# A helical minibinder against a Myxococcota helix-turn-helix protein

A protein surface that mixes leucines and alanines with charged residues poses a two-part chemical problem. A partner must cover the nonpolar groups with side chains of suitable shape, while leaving nearby charges either paired or in water. The target here, a helix-turn-helix domain-containing protein from Myxococcota, presents such a surface.

Target sequence: MALLRPSELARVWELHPKTVYLWIREGRLPAIKTPGAQYRVRTDDARAYCEKNGLPMPREVASPAGAIAILGKASVVSRALSKACKARGTDVATWANTLEGLLAVASEAPDVVAIDAGCTDVKPADALRALQNTAATASVPVVIYDATTKSAPLAKLGAHSIIGRGETEEAVRVVVDLLDQTPNGALRR

Starting binder, 67 residues: VTDEEDRQALRDLEAELARRREEFKAKYDGASEAERSRLFQEFFEIALEIFRREKAIKARMRRRRAQ

Backbone model:
């Protein structure tokens, strides 16, 4: 069970840290006091407080086992990714419309983005550039799947992995490894 | 600034994003590959600015409620 710092909550909520500390001192937001006289908030208590007060949910509260966005029409690989991630408790969002998926990712960054190399509504290179040029998503690993020989330049643009057509086992392995590396609490704007 | 003014500003931003998205789609579907890249970059930057403004307004509303 993760413990959250009041300053991290203030940043997510875009409130002054003093406000969050005040809520703790008033007993409105339950907190644990460490031996060093610092406060920590349990994820369950943060969730309840967010729900009660209409506050943005920190990612480690909303998606404790991580989150992935899969951009592309349904395929053997994308279904395998979705199934494997769901089996681990990971939040999975799939977007057949790559543009809509990119806007959603930019608004609320996941831990991993997987993009179908064959998407046609937005070129994978443009999607990758957009994510790399956006502060909230610049550090999010992007996996390109169902790749062809035309996909090779995407590695130079910063794709974490380029996975060939139909390579379901490799795609799952890479994504699971990335999810296991990602600590809770990826910043979202 | 009042909560009603902030709610109206959010509605205006949603309408602007919807309008910009439609303009983008209309140009993008018939564009060459090079032009599609340019059109996408321009639209994405507009969308990001709108999201930034929306976030700022929502944060201001939260700060008022936290008083």
């Amino acid at each position: 069970m993760a413990l959250l710092r009041p300053s991290e909550l203030a940043r997510v909520w875009e409130l002054h840290p003093k406000t969050v500390y005040l809520w703790i001192r008033e007993g409105r937001l339950p907190a644990i006091k460490t031996p060093g006289a610092q406060y920590r908030v349990r994820t369950d208590d943060a969730r309840a407080y967010c729900e009660k007060n209409g506050l943005p949910m920190p990612r480690e509260v909303a998606s404790p086992a991580g989150a992935i966005a899969i951009l592309g029409k349904a395929s053997v690989v994308s279904r395998a990714l979705s199934k494997a991630c769901k089996a681990r408790g990971t939040d999975v969002a799939t977007w057949a419309n790559t543009l809509e998926g990119l806007l959603a990712v930019a608004s609320e960054a996941p831990d991993v983005v997987a993009i179908d190399a064959g998407c046609t509504d937005v070129k994978p290179a443009d999607a990758l550039r957009a994510l790399q040029n956006t502060a909230a998503t610049a550090s999010v690993p992007v996996v390109i799947y169902d790749a062809t020989t035309k996909s090779a330049p995407l590695a130079k643009l910063g794709a974490h992995s380029i996975i060939g057509r139909g390579e379901t086992e490799e795609a799952v392995r890479v994504v699971v490894d990335l999810l296991d590396q990602t600590p809770n609490g990826a910043l979202r704007r | 600034v009042t909560d009603e003014e902030d709610r109206q500003a959010l509605r205006d931003l949603e309408a602007e994003l919807a309008r910009r998205r439609e303009e983008f789609k209309a140009k993008y579907d018939g564009a060459s590959e090079a032009e599609r890249s340019r059109l996408f970059q321009e639209f994405f930057e507009i969308a990001l600015e709108i999201f930034r403004r929306e976030k700022a307004i929502k944060a201001r509303m939260r700060r008022r409620r936290a008083q």

All structures and binding outcomes below come from computation, with no experimental measurement behind them.

The binder's second helix lays Phe40, Phe43, Phe44, Leu48 and Phe51 across a face that includes target Leu99, Leu102, Leu103, Ala106 and Ala130. Its C-terminal end reaches another patch, around target Trp13 and Leu55, and its first helix contributes a salt bridge. Each mutant is made from the best design so far, the incumbent, and compared with it.

## Along the two helices

The first mutation, Lys58Arg, exchanges one positive residue for another in binder helix 2, where the lysine has no steady contact with the target. It is predicted to improve binding, and the mutant becomes the incumbent. Arg58 makes no steady contact either, so the interface offers no explanation.

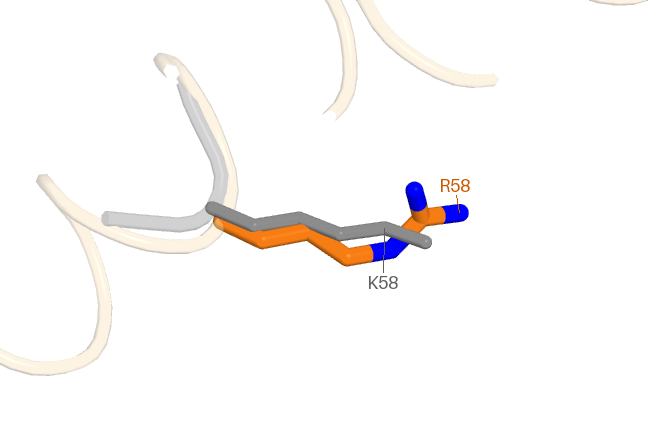
Lys58Arg, with the old side chain in gray and the new in orange; target residues, blue in these close-ups, are too distant to appear here. In every panel, a dashed line is a polar contact in that particular model; only those that persist from model to model count as bonds in the text.

In helix 1, binder Phe24 rests against target Leu99. Phe24Leu keeps the position nonpolar but shortens it, and is predicted to impair binding. Leu24 has no steady partner, and binder Tyr28 loses its hold on target Val122 and the Lys123 backbone. The ring probably supplies reach that leucine lacks. Phe24 stays.

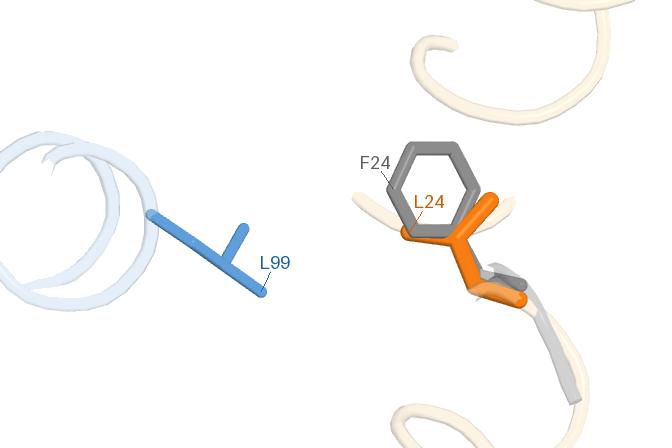
Phe24Leu beside target Leu99.

A turn away, binder Arg21 lies along target Leu99 and Leu103 and forms a salt bridge with Glu100. With Arg21Tyr, predicted binding is weaker. The tyrosine keeps only the Leu99 contact. Arginine seems better suited to this boundary because it offers a hydrocarbon stem to the leucines and a charged tip to the glutamate.

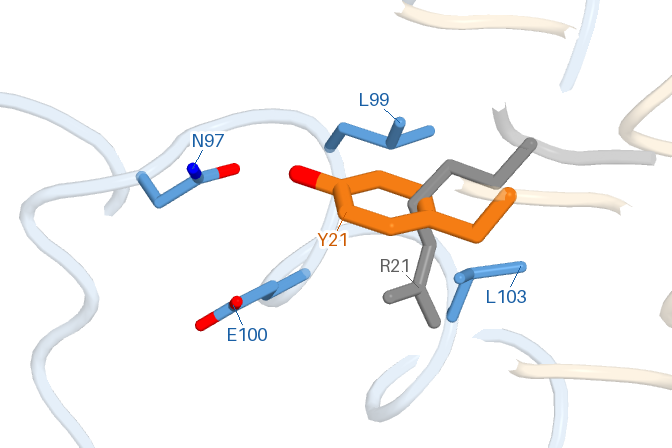
Arg21Tyr with target Leu99, Glu100 and Leu103.

Gln41Arg places a longer, charged side chain in helix 2, where the glutamine touches target Ala130. Predicted binding is essentially unchanged, and Gln41 is retained. The arginine finds no steady partner, while polar contacts made by binder Tyr28 and Ser37 rearrange. The Ala130 contact is apparently either minor or easily compensated.

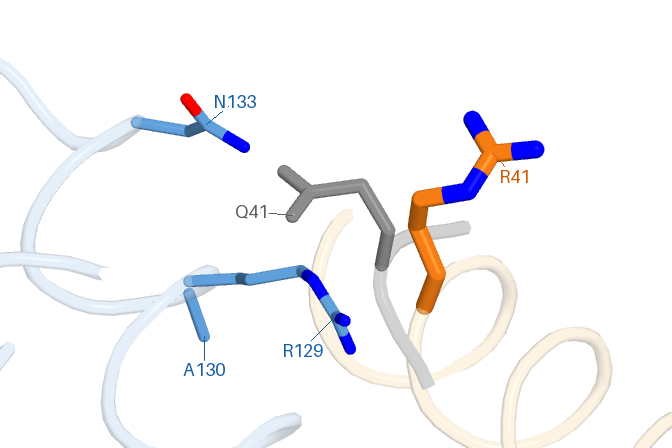
Gln41Arg near target Arg129, Ala130 and Asn133.

Binder Phe44 sits among target Leu102, Ala106, Ala130, Leu131 and Thr134. Phe44His substitutes a smaller, polar ring and is predicted to impair binding severely. The mutant cannot be placed on the target with confidence, so its contacts are unknown. A likely cause is that histidine's nitrogens need hydrogen-bond partners, which this largely nonpolar pocket is poorly equipped to provide.

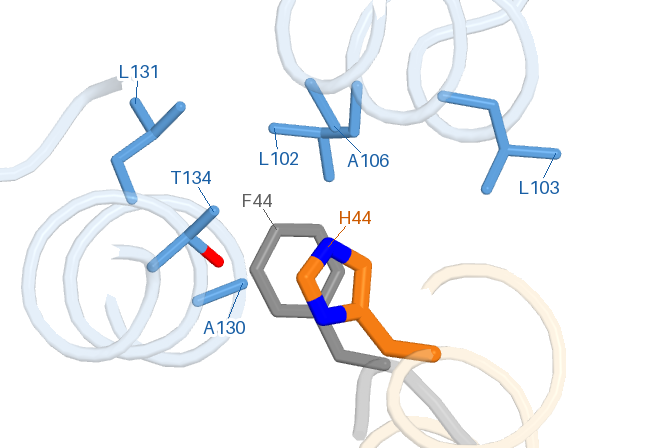
Phe44His with target Leu102, Ala106, Ala130, Leu131 and Thr134.

## The C-terminal contact patch

Near the end of helix 2, binder Arg62 hydrogen-bonds to the backbone of target Trp13 and leans on Leu55 and Pro56. Arg62Pro is predicted to impair binding. Proline keeps none of these contacts and the binder shifts, losing even the distant salt bridge from its Arg21 to target Glu100. Since proline also disrupts helices, the cost could reflect the missing side chain, a distorted backbone or both.

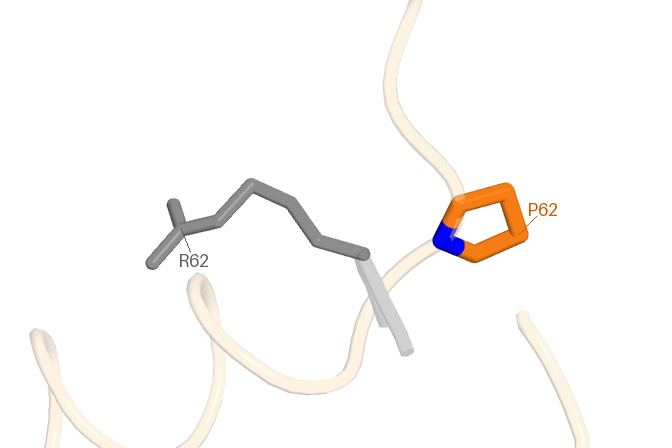
Arg62Pro, with the old binder laid onto the new pose and no target residue near enough to draw.

Its neighbor Arg63 touches target Leu15. Reversing the charge with Arg63Asp lowers predicted binding, and the incumbent stands. Aspartate makes no steady contact, and binder Ala59 loses its contact with target Glu14. The side chain is probably too short to cover the leucine, and its negative charge may be unwelcome near the glutamate.

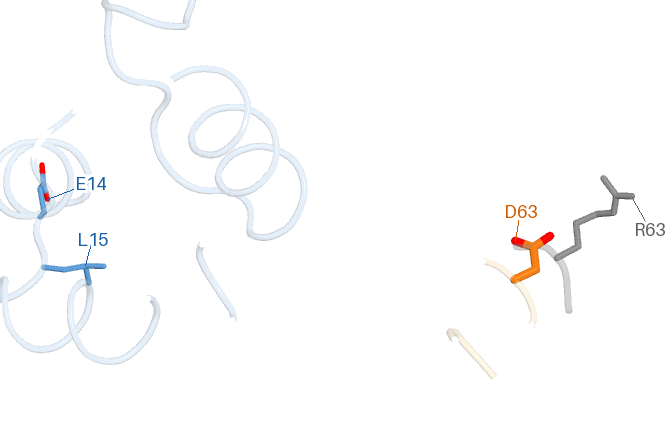
Arg63Asp beside target Glu14 and Leu15.

## The nonpolar center

Phe44Arg returns to the binder ring held between target Leu102, Ala106, Ala130, Leu131 and Thr134. The predicted loss of binding is large, and again no reliable arrangement of the complex emerges. Burying a charge among these residues would be costly. Together with the histidine mutant, this suggests that the pocket needs nonpolar bulk.

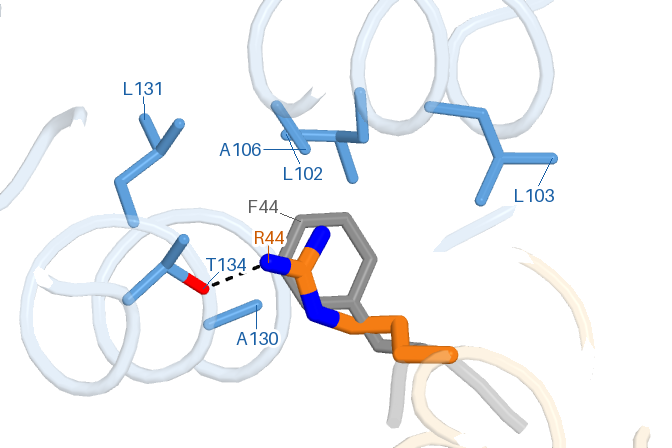
Phe44Arg with target Leu102, Ala106, Ala130, Leu131 and Thr134.

One turn earlier, binder Phe40 contacts target Leu102, Val122, Asp126 and Ala130. Phe40Met trades the rigid ring for a slender, flexible chain. It is predicted to improve binding greatly and gives a new incumbent. Met40 touches target Leu99, Leu102 and Asp126, and binder Arg36 now reaches target Lys123. The ring may have been too bulky here, so that removing it lets the helix settle more comfortably.

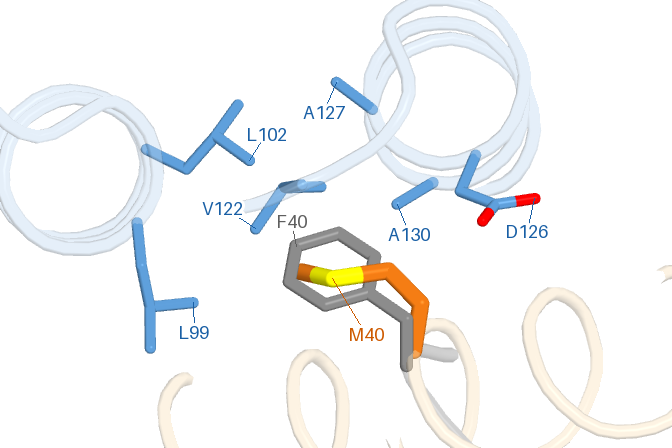
Phe40Met among target Leu99, Leu102, Val122, Asp126 and Ala130.

## The charged rim

In this incumbent, binder Ser37 only grazes target Asp126 and Arg129. Ser37Glu brings a negative charge to that pair and is predicted to impair binding, so the serine remains. The loss comes even though Glu37 lies against Arg129 and forms a salt bridge with it. An exposed ion pair often yields little, because both partners give up water, and repulsion from Asp126 may outweigh the benefit.

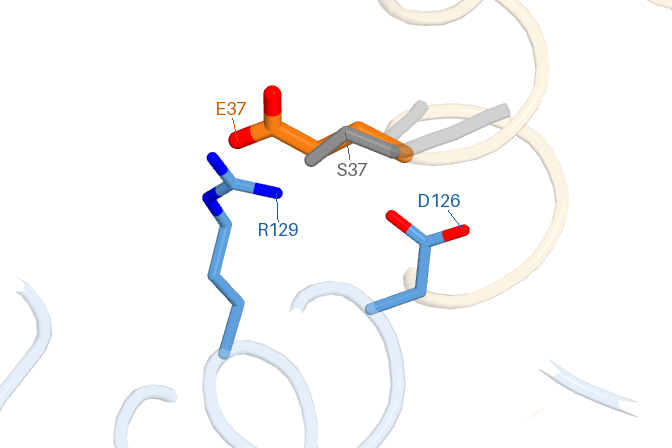
Ser37Glu with target Asp126 and Arg129.

Binder Arg36 lies against target Lys123 and pairs with Asp126. The charge reversal Arg36Asp leaves predicted binding about where it was and is not adopted. Asp36 forms a salt bridge with Lys123 instead. With both signs of charge available on the target, one pairing can apparently replace the other.

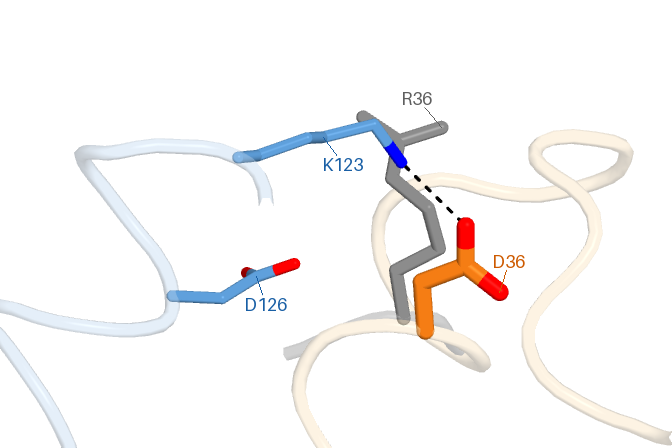
Arg36Asp with target Lys123 and Asp126.

## The flanks of the nonpolar face

Binder Leu48, a turn beyond Phe44, touches target Ala106 and Thr134. Shortening it through Leu48Val is predicted to improve binding, and this mutant becomes the incumbent. Valine keeps only the Ala106 contact, but its neighbors adjust. Binder Gln41 hydrogen-bonds to target Thr134 instead of Asn133, Phe44 reaches target Thr137, and Met40 exchanges target Leu99 for Val122. The smaller side chain plausibly makes room for a closer fit around Thr134.

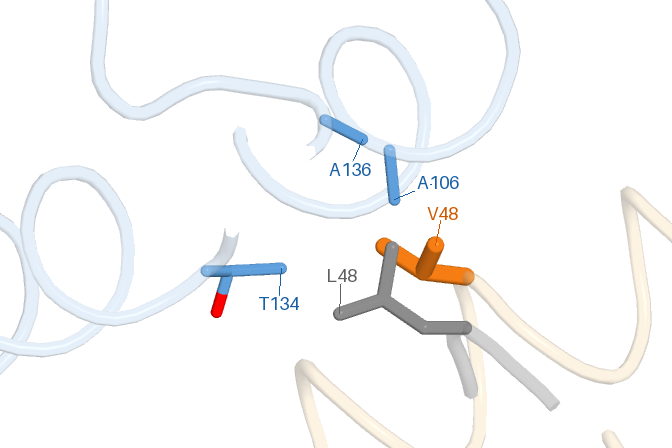
Leu48Val near target Ala106, Thr134 and Ala136.

On the opposite flank, binder Ser37 still makes only glancing contact with target Asp126 and Arg129. Ser37Arg has no appreciable effect on predicted binding. The new arginine lies against Arg129, bringing like charges together. Any repulsion may be offset by that packing or by the nearby Asp126, which would fit the poorer result with glutamate.

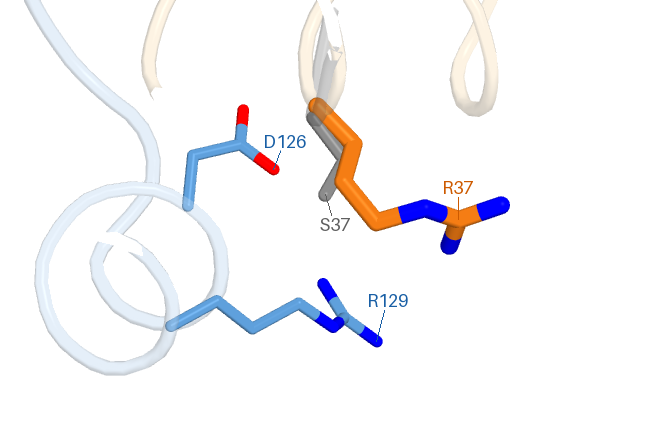
Ser37Arg with target Asp126 and Arg129.

Ser37Tyr replaces the same lightly engaged serine with a large, uncharged ring. Again the prediction hardly moves, and Ser37 stays. Tyrosine spreads over target Ala125, Asp126 and Arg129, but covering this mostly polar surface seems to earn little. The position accepts quite different sizes, and only the acidic substitution has carried a predicted cost.

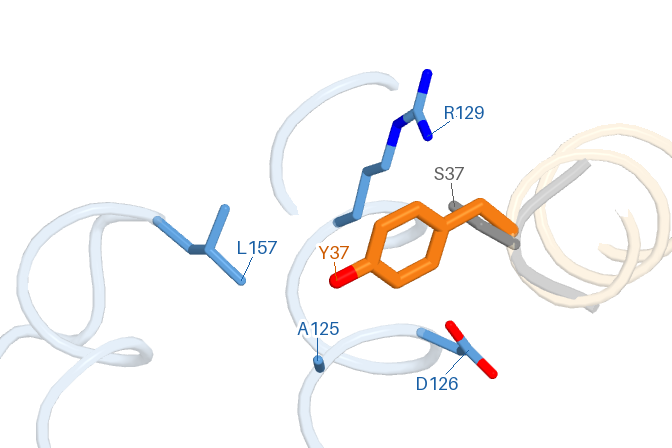
Ser37Tyr with target Ala125, Asp126, Arg129 and Leu157.

Farther along helix 2, binder Phe51 rests on target Ala106 and Ser107. Phe51Tyr adds a hydroxyl group and is predicted to bind about as well as the incumbent, which is kept. The ring has the same partners as before, and the hydroxyl gains no hydrogen bond to the target, suggesting that it is simply accommodated.

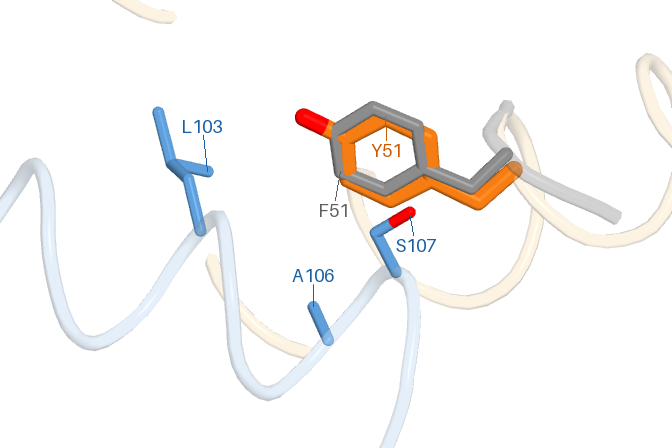
Phe51Tyr with target Leu103, Ala106 and Ser107.

## Side chains along helix 2

Binder Arg63 now hydrogen-bonds to the backbone of target Glu14 as well as touching Leu15. Arg63Met removes the charge but keeps a long chain, with little change in predicted binding. Methionine gives up the hydrogen bond, retains Leu15 and reaches target Trp23, while binder Arg62 moves its hydrogen bond from the backbone of target Trp13 to that of Gly54. A positive charge thus appears dispensable at position 63, although Arg63 is retained.

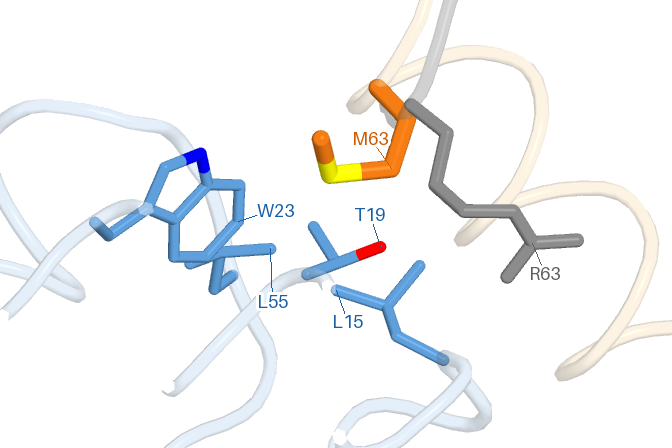
Arg63Met with target Leu15, Thr19, Trp23 and Leu55, the old binder laid onto the new pose.

Binder Met40 contacts target Leu102, Val122 and Asp126. Met40Thr, a change to a short, partly polar residue, is predicted to be roughly neutral and does not displace the incumbent. Threonine touches only Asp126, while binder Leu17 gains contact with target Leu103 and Gln41 moves from target Thr134 to Asn133. Methionine's own packing therefore seems inessential, supporting the idea that the earlier gain came from removing the phenylalanine ring.

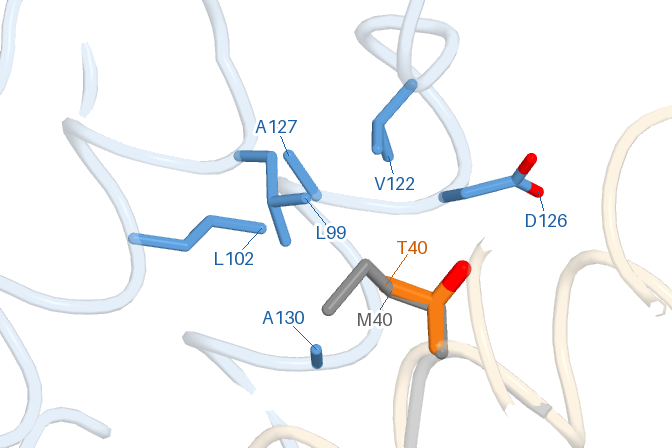
Met40Thr near target Leu102, Val122 and Asp126.

Arg63Lys is a conservative change to the binder residue that meets target Leu15 and the Glu14 backbone. Predicted binding holds steady, and the incumbent remains. Lysine loses the hydrogen bond but still touches Leu15. Arginine, methionine and lysine all reach that leucine whereas aspartate does not, so length is a plausible requirement, though avoiding negative charge could also explain the pattern.

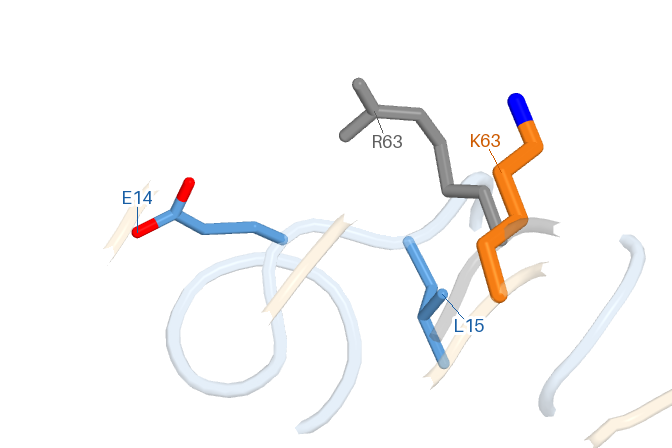
Arg63Lys beside target Glu14 and Leu15.

## The assembled interface

The best design carries Lys58Arg, Phe40Met and Leu48Val. It is predicted to bind far better than the starting design, and its interface is modelled with confidence.

Final sequence: VTDEEDRQALRDLEAELARRREEFKAKYDGASEAERSRLMQEFFEIAVEIFRREKAIRARMRRRRAQ

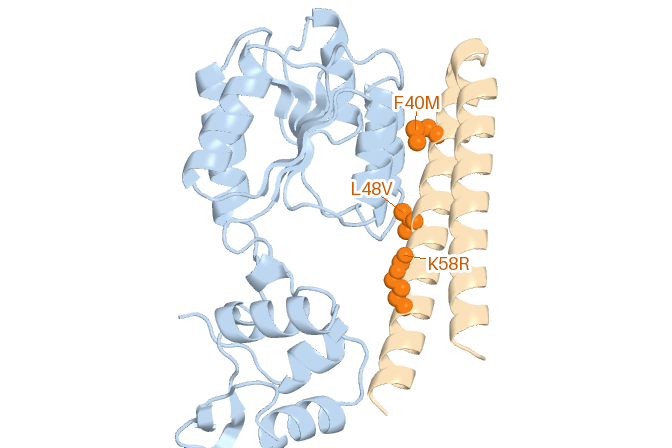
The final complex, with the target in pale blue, the binder in pale orange and the side chains that differ from the start as orange spheres.

## What the target asks of a binder

The predictions favor a large nonpolar ring at binder position 44, set among target Leu102, Ala106, Ala130 and Leu131. Around it they favor less bulk: methionine or threonine at 40, and valine over leucine at 48. Either phenylalanine or tyrosine serves at 51. From helix 1, Phe24 is preferred to leucine for reaching target Leu99, and Arg21 is preferred to tyrosine, although its salt bridge is absent from the final model.

At the C-terminal patch, the predictions favor keeping Arg62 against target Trp13, Leu55 and Pro56, with a long, nonacidic side chain at binder position 63 to cover target Leu15. Arginine is also preferred at binder position 58, for reasons the contacts do not reveal.

The choices predicted to be most costly are polar or charged residues at binder position 44 and phenylalanine at 40, followed by proline at 62 and acidic residues at 37 or 63. Along the rim formed by target Lys123, Asp126 and Arg129, neither a new salt bridge nor wider coverage is enough to improve predicted binding.